# Fitting a nanobody to a Chlamydomonas LSM domain

The site on this LSM domain-containing protein from Chlamydomonas posed a problem of mixed chemistry. Its strands exposed greasy side chains alongside polar backbone groups, with charged residues nearby. A binder had to cover the hydrophobic surface without leaving those polar groups short of partners.

Target sequence: MDSINAVKKLLYRHLKVTLTDGRTVYGDFLSVDVQGAIVIGNAHEEVLTSSGNVEKRNMGMVLVPKSFQKKVELQGTLEEKLRLAAAVS

Starting nanobody: QVQLQESGGGLVQAGGSLRLSCAASGSTSGINVMGWYRQAPGKQRELVAAIFRDGSAYYANSVKGRFTISRDNAANTVYLQMNSLKPEDTAVYYCNVLKRSEGELGKNYWGQGTQVTVSS

Numbering runs sequentially along each chain, not by an antibody scheme. All structures and changes in binding were computational predictions, not measurements.

At the start, the nanobody's V33, Y37, A50 and L98 surrounded target M61. Its F52 and Y58 met target L30, while L105 in CDR3 lay against target L19, V62, V64 and F68. Each mutant was compared with the template, the best design up to that point.

## F52G, L98G, R100I and L105F

With F52G in CDR2 and L98G, R100I and L105F in CDR3, predicted affinity was far lower. No reliable pose emerged. The glycines removed side chains that had covered target L30, V39 and M61, a plausible cost, though the four effects could not be separated.

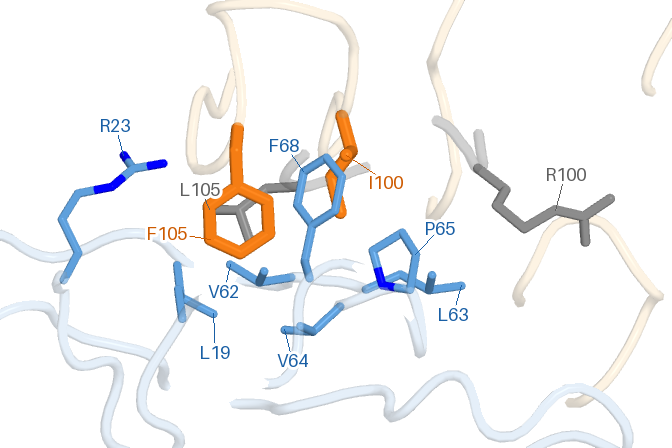
L105F and R100I near target L19, L63 and F68, with old side chains gray, new ones orange and target residues blue. Only one of the repeated predictions is pictured each time, with dashes for its possible hydrogen bonds; some don't hold up in repeat predictions, and the text doesn't count them.

## S101D and E104D

The CDR3 pair S101D and E104D was predicted to bind more tightly and became the template. Both original residues had only grazed target P65. D101 made no lasting contact, but D104 formed a salt bridge with target R23 and touched F68, despite lying near the like-charged D21. The nanobody's Y37 also gained hydrogen bonds to the target backbone at N42 and G60. The salt bridge may have helped, although neither substitution was tested alone.

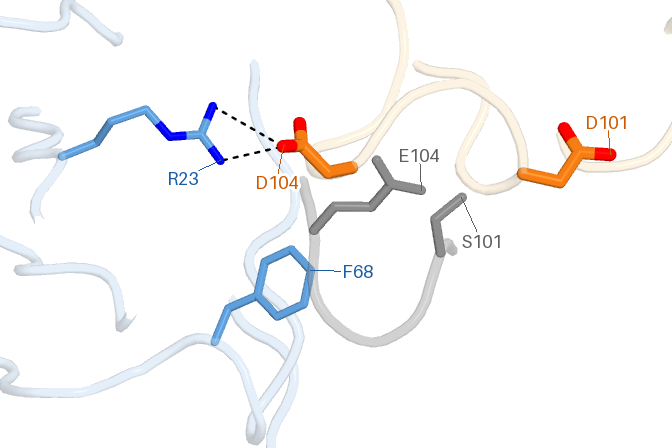
E104D and S101D with target R23 and F68.

## L98I and N108D

Combining L98I and N108D in CDR3 made the modelled interaction much weaker. L98 had contacted target M61 and L63, and N108 had hydrogen-bonded to the backbone of target M59 and M61. The nanobody now docked differently, with D108 engaging target S3 and R83, so its new salt bridge came at the expense of the original arrangement.

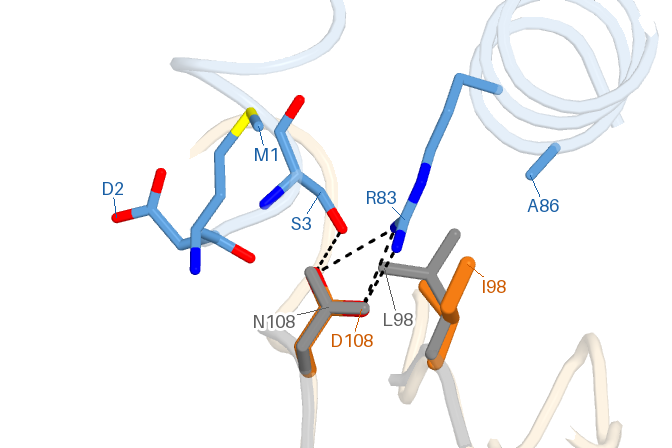
N108D and L98I near target S3, R83 and A86, with the old binder laid onto the new pose.

## L98Y, R100Y, D104N and N108L

A mutant carrying L98Y, R100Y, D104N and N108L was predicted to bind far more weakly. Its placement was uncertain. It gave up the charges that paired R100 with target D33 and D104 with target R23, along with the hydrogen-bonding amide of N108.

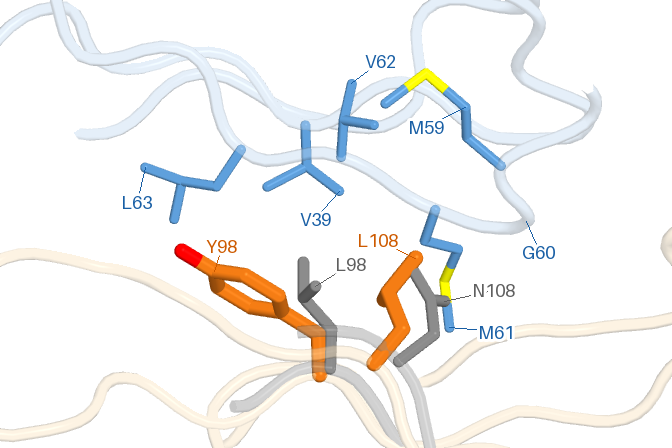
L98Y and N108L near target M59 to L63, with the mutant laid onto the template's pose.

## F52W, L98Y, R100K and L105R

Predicted affinity fell steeply with F52W, L98Y, R100K and L105R. The model found no convincing orientation. Arginine probably suited the hydrophobic surroundings of L105, including target V62 and V64, poorly, and the larger rings at nanobody positions 52 and 98 may have added crowding.

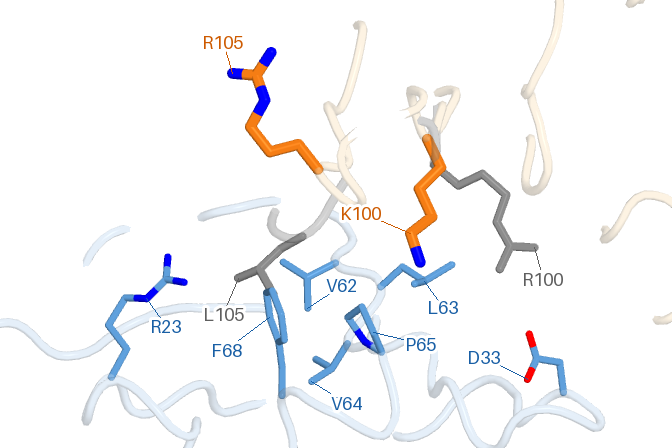
L105R and R100K near target R23, D33 and V64, with the mutant laid onto the template's pose.

## Y58W

Y58W alone, in CDR2, strengthened the modelled interaction and was carried forward. In the template, the tyrosine had contacted only target L30, whereas tryptophan reached both L30 and Y12. Its broader ring presumably covered more of this hydrophobic patch.

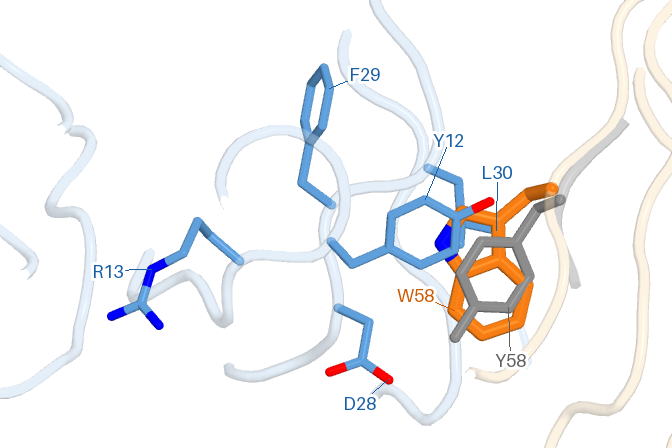
Y58W with target Y12, F29 and L30.

## N32R and V97R

Introducing N32R in CDR1 and V97R in CDR3 left predicted affinity much lower. The original residues had only brushed the target, N32 at V39 and L63, and V97 at M61. With no dependable pose, contacts could not explain the loss. Position 97 usually points into a nanobody's core, where arginine would be hard to accommodate.

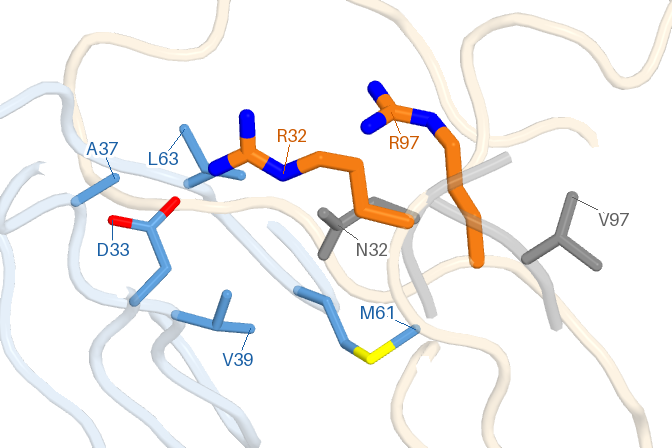
N32R and V97R near target D33, V39 and M61, with the mutant laid onto the template's pose.

## N108S

The single substitution N108S was predicted to bind more weakly. Serine kept the hydrogen bonds to the backbone of target M59 and M61 but lost contact with G60. Elsewhere in CDR3, D104 lost contact with target F68, and the backbone bond to target L63 passed from L105 to G106. The shorter side chain seemed to seat the loop less well.

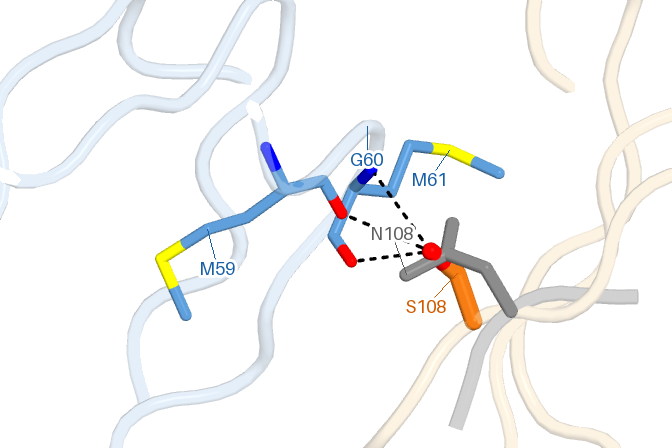
N108S with target M59, G60 and M61.

## V33A, W58S, L98A and L105P

The modelled interaction weakened greatly with V33A, W58S, L98A and L105P, spread across all three CDRs. A33 kept its partners, but S58 lost target Y12 and scarcely reached L30, and A98 lost target L63. P105 touched target F68 in place of L19, V62 and V64. Lacking an amide hydrogen, proline also could not donate a backbone bond to target L63. Together these changes thinned the hydrophobic cover.

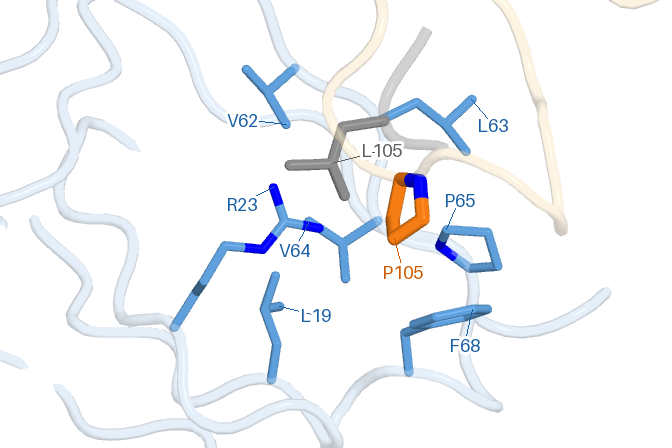
L105P near target L19, V62, L63 and F68.

## F52A

On its own, F52A lowered predicted affinity. Phenylalanine had rested against target L30, S31 and V39, while alanine only skimmed the first two. The ring evidently filled space that a methyl group could not.

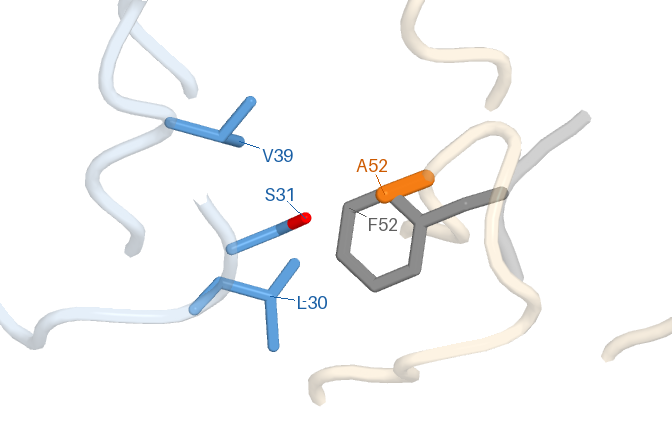
F52A with target L30, S31 and V39.

## R100W and L105Y

The mutant with R100W and L105Y was predicted to bind more weakly. W100 contacted target L63 and P65 but surrendered arginine's salt bridge to D33. Y105 kept its backbone bond to target L63, yet exchanged V62 and V64 for R23 and F68. Either the unpaired target aspartate or the altered packing could have been responsible.

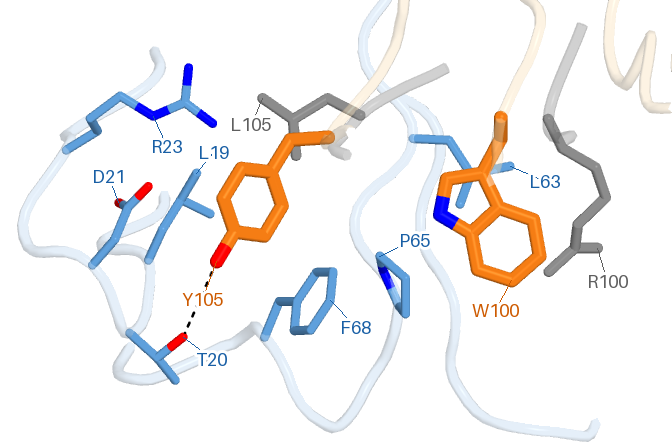
L105Y and R100W near target L19, R23, P65 and F68.

## V33F and W58M

Predicted affinity dropped sharply with V33F and W58M. No trustworthy pose remained. Phenylalanine may have been too large for valine's place against target V39 and M61, while methionine lacked the flat ring that had covered target Y12 and L30.

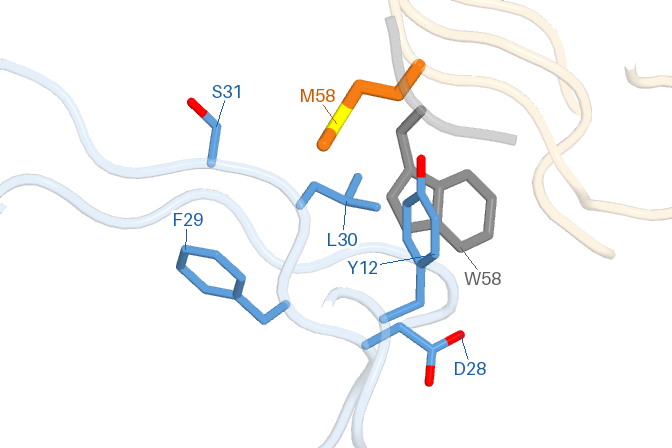
W58M near target Y12, F29 and L30.

## N108T

N108T made the modelled interaction much weaker. Threonine lost both hydrogen bonds to the backbone of target M59 and M61 and hardly reached M61 at all. Since serine had kept those bonds, threonine's branching probably prevented a suitable orientation. Neither hydroxyl side chain matched asparagine.

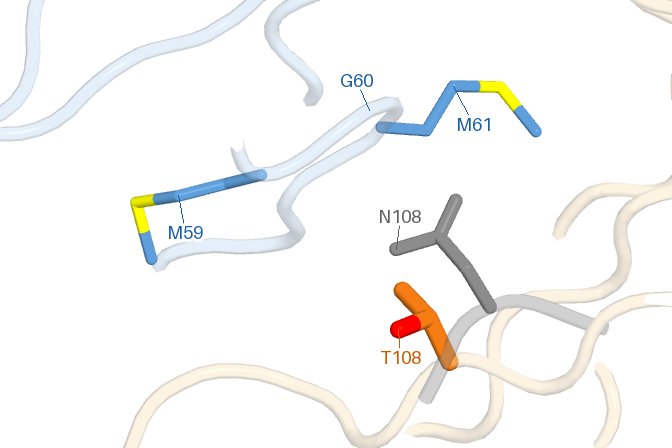
N108T with target M59, G60 and M61.

## N32R, N96V, R100W and D104S

Together, N32R, N96V, R100W and D104S were predicted to bind more tightly, giving a new template. R32 made a salt bridge to target D33 and lay against L63, where asparagine had made only glancing contact. W100 relinquished that same salt bridge and covered target L63 and P65. V96, at the base of CDR3, met target M61 more fully than asparagine had. S104 lost the bridge to target R23 but also removed a negative charge near D21.

N32R and R100W had each appeared in a mutant with lower predicted affinity. Here they may have complemented one another, with R32 taking over target D33 while W100 added hydrophobic contact. No single substitution could be given the credit.

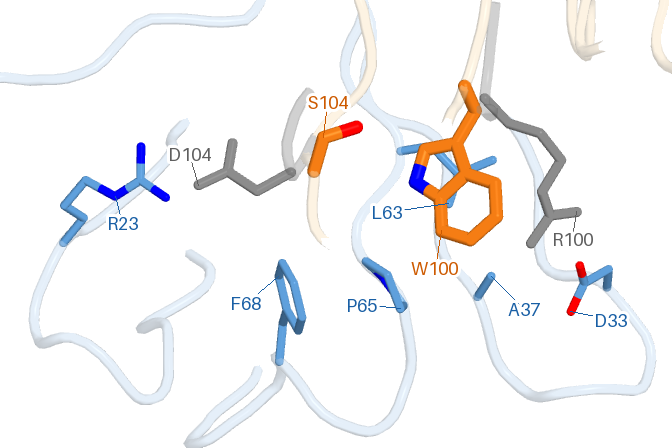
D104S and R100W near target R23, D33, L63 and P65.

## V96M and L98F

With V96M and L98F, predicted affinity was lower. Both larger side chains kept their target partners, but the nanobody's R32, V33 and Y37 lost contact with target L63, V39 and M61, respectively. The extra bulk may have held these neighbours away.

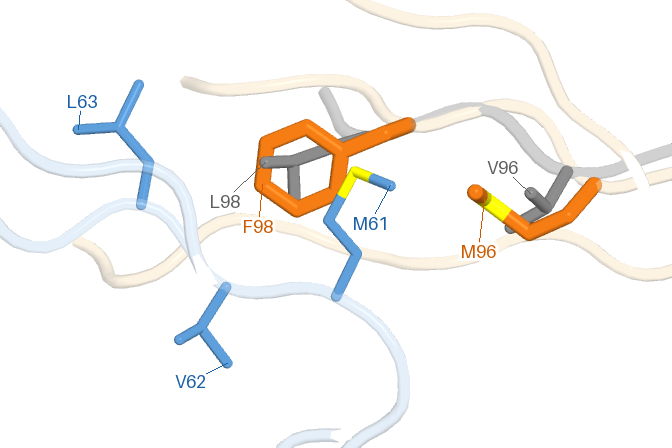
L98F and V96M with target M61, V62 and L63.

## L98I and N108D on the later template

In this background, L98I and N108D were predicted to bind far more weakly. Both residues retained their contacts around target M61, and the backbone bond to target L63 merely moved from L105 to G106. The contacts did not explain so large a loss.

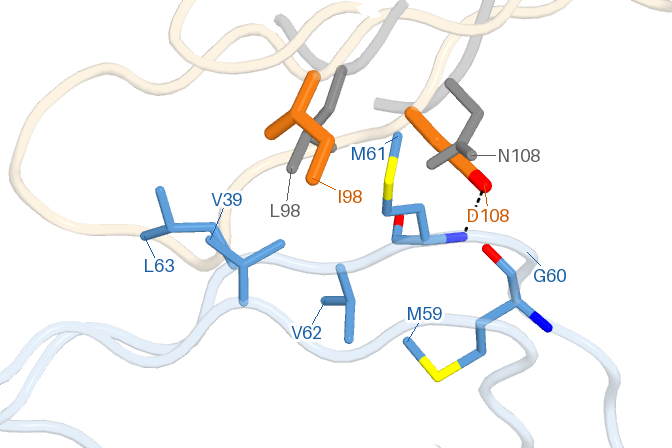
L98I and N108D near target V39, M61 and L63.

## V33W and W58Y

V33W with W58Y greatly weakened the modelled interaction. The complex could not be placed reliably. Tryptophan probably crowded target V39 and M61. Tyrosine also replaced the indole of W58, which in this template covered target L30 and hydrogen-bonded to the backbone of F29.

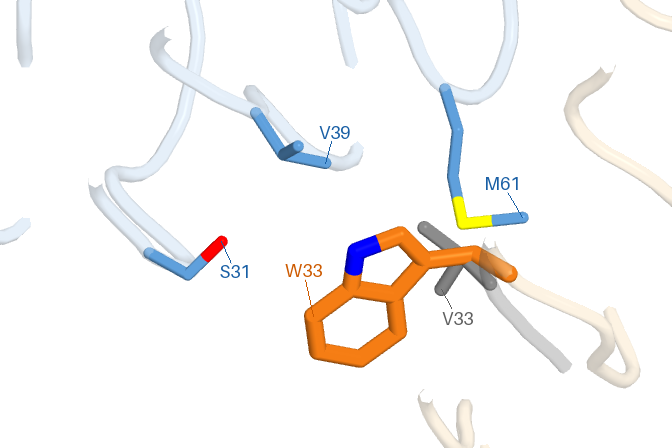
V33W near target S31, V39 and M61.

## F52I and L98Q

Predicted affinity was far lower for F52I and L98Q. The binding geometry was unresolved. Isoleucine removed the ring beside target L30 and V39, and glutamine brought a polar amide to the hydrophobic stretch from target M61 to L63, both plausible penalties.

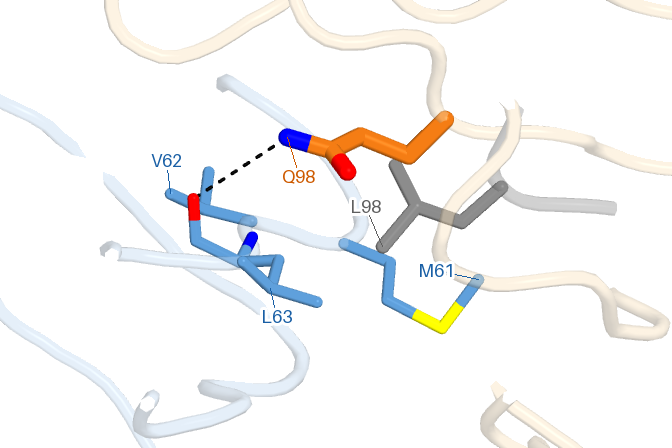
L98Q near target M61, V62 and L63.

## V33T, F52I, L98Y and L105I

The combination of V33T, F52I, L98Y and L105I was predicted to bind much more weakly. No credible pose was found. All four original residues had made hydrophobic contacts, spanning target L30, V39, M61 and V64, so changes of shape or polarity at any of them could have contributed.

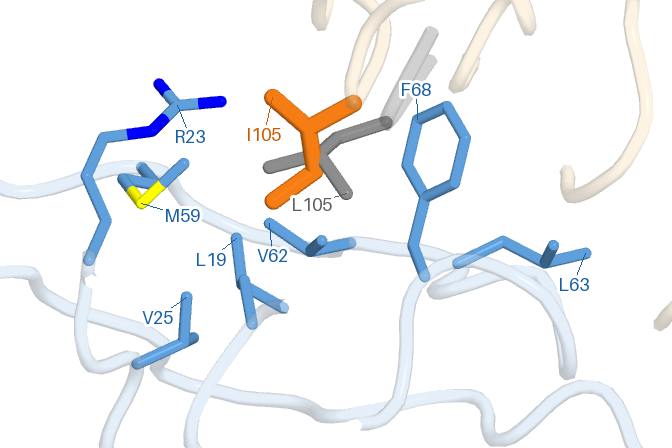
L105I near target L19, V62 and F68.

## The final design and what the target wanted

The best design was the template that acquired N32R, N96V, R100W and D104S, retaining S101D and Y58W from earlier. It had a confidently modelled interface and far higher predicted affinity than the starting nanobody.

Final nanobody: QVQLQESGGGLVQAGGSLRLSCAASGSTSGIRVMGWYRQAPGKQRELVAAIFRDGSAWYANSVKGRFTISRDNAANTVYLQMNSLKPEDTAVYYCVVLKWDEGSLGKNYWGQGTQVTVSS

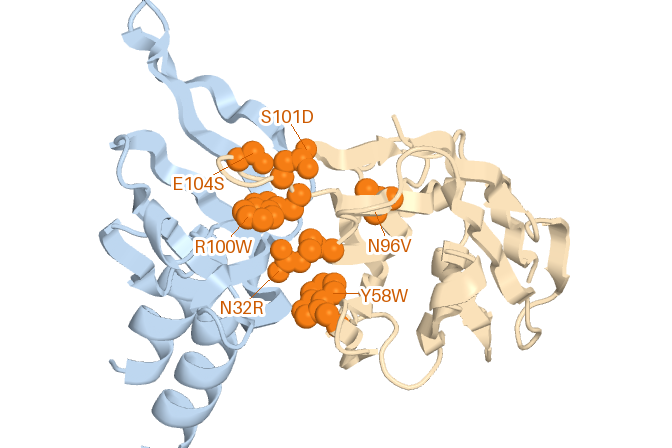
The final complex, with the target pale blue, the nanobody pale orange and side chains that differ from the start as orange spheres.

The predictions favored moderately sized hydrophobic residues at nanobody positions 33, 96, 98 and 105, with Y37 alongside, covering target V39 and M61 to V64. They favored aromatic rings at 52 and 58 over target L30, and asparagine at 108 against the backbone of target M61. Single substitutions directly supported F52, W58 and N108, while the other preferences rested on contacts and combinations. At the rim, the favored arrangement paired R32 with target D33 and laid W100 over target L63 and P65.

The predictions argued against shrinking F52 or replacing N108 with serine or threonine. They also disfavored combinations that put large rings at 33, arginine at 97, or anything tried in place of L98 or L105. In the centre of this interface, the shape of a side chain appeared to matter as much as its hydrophobicity.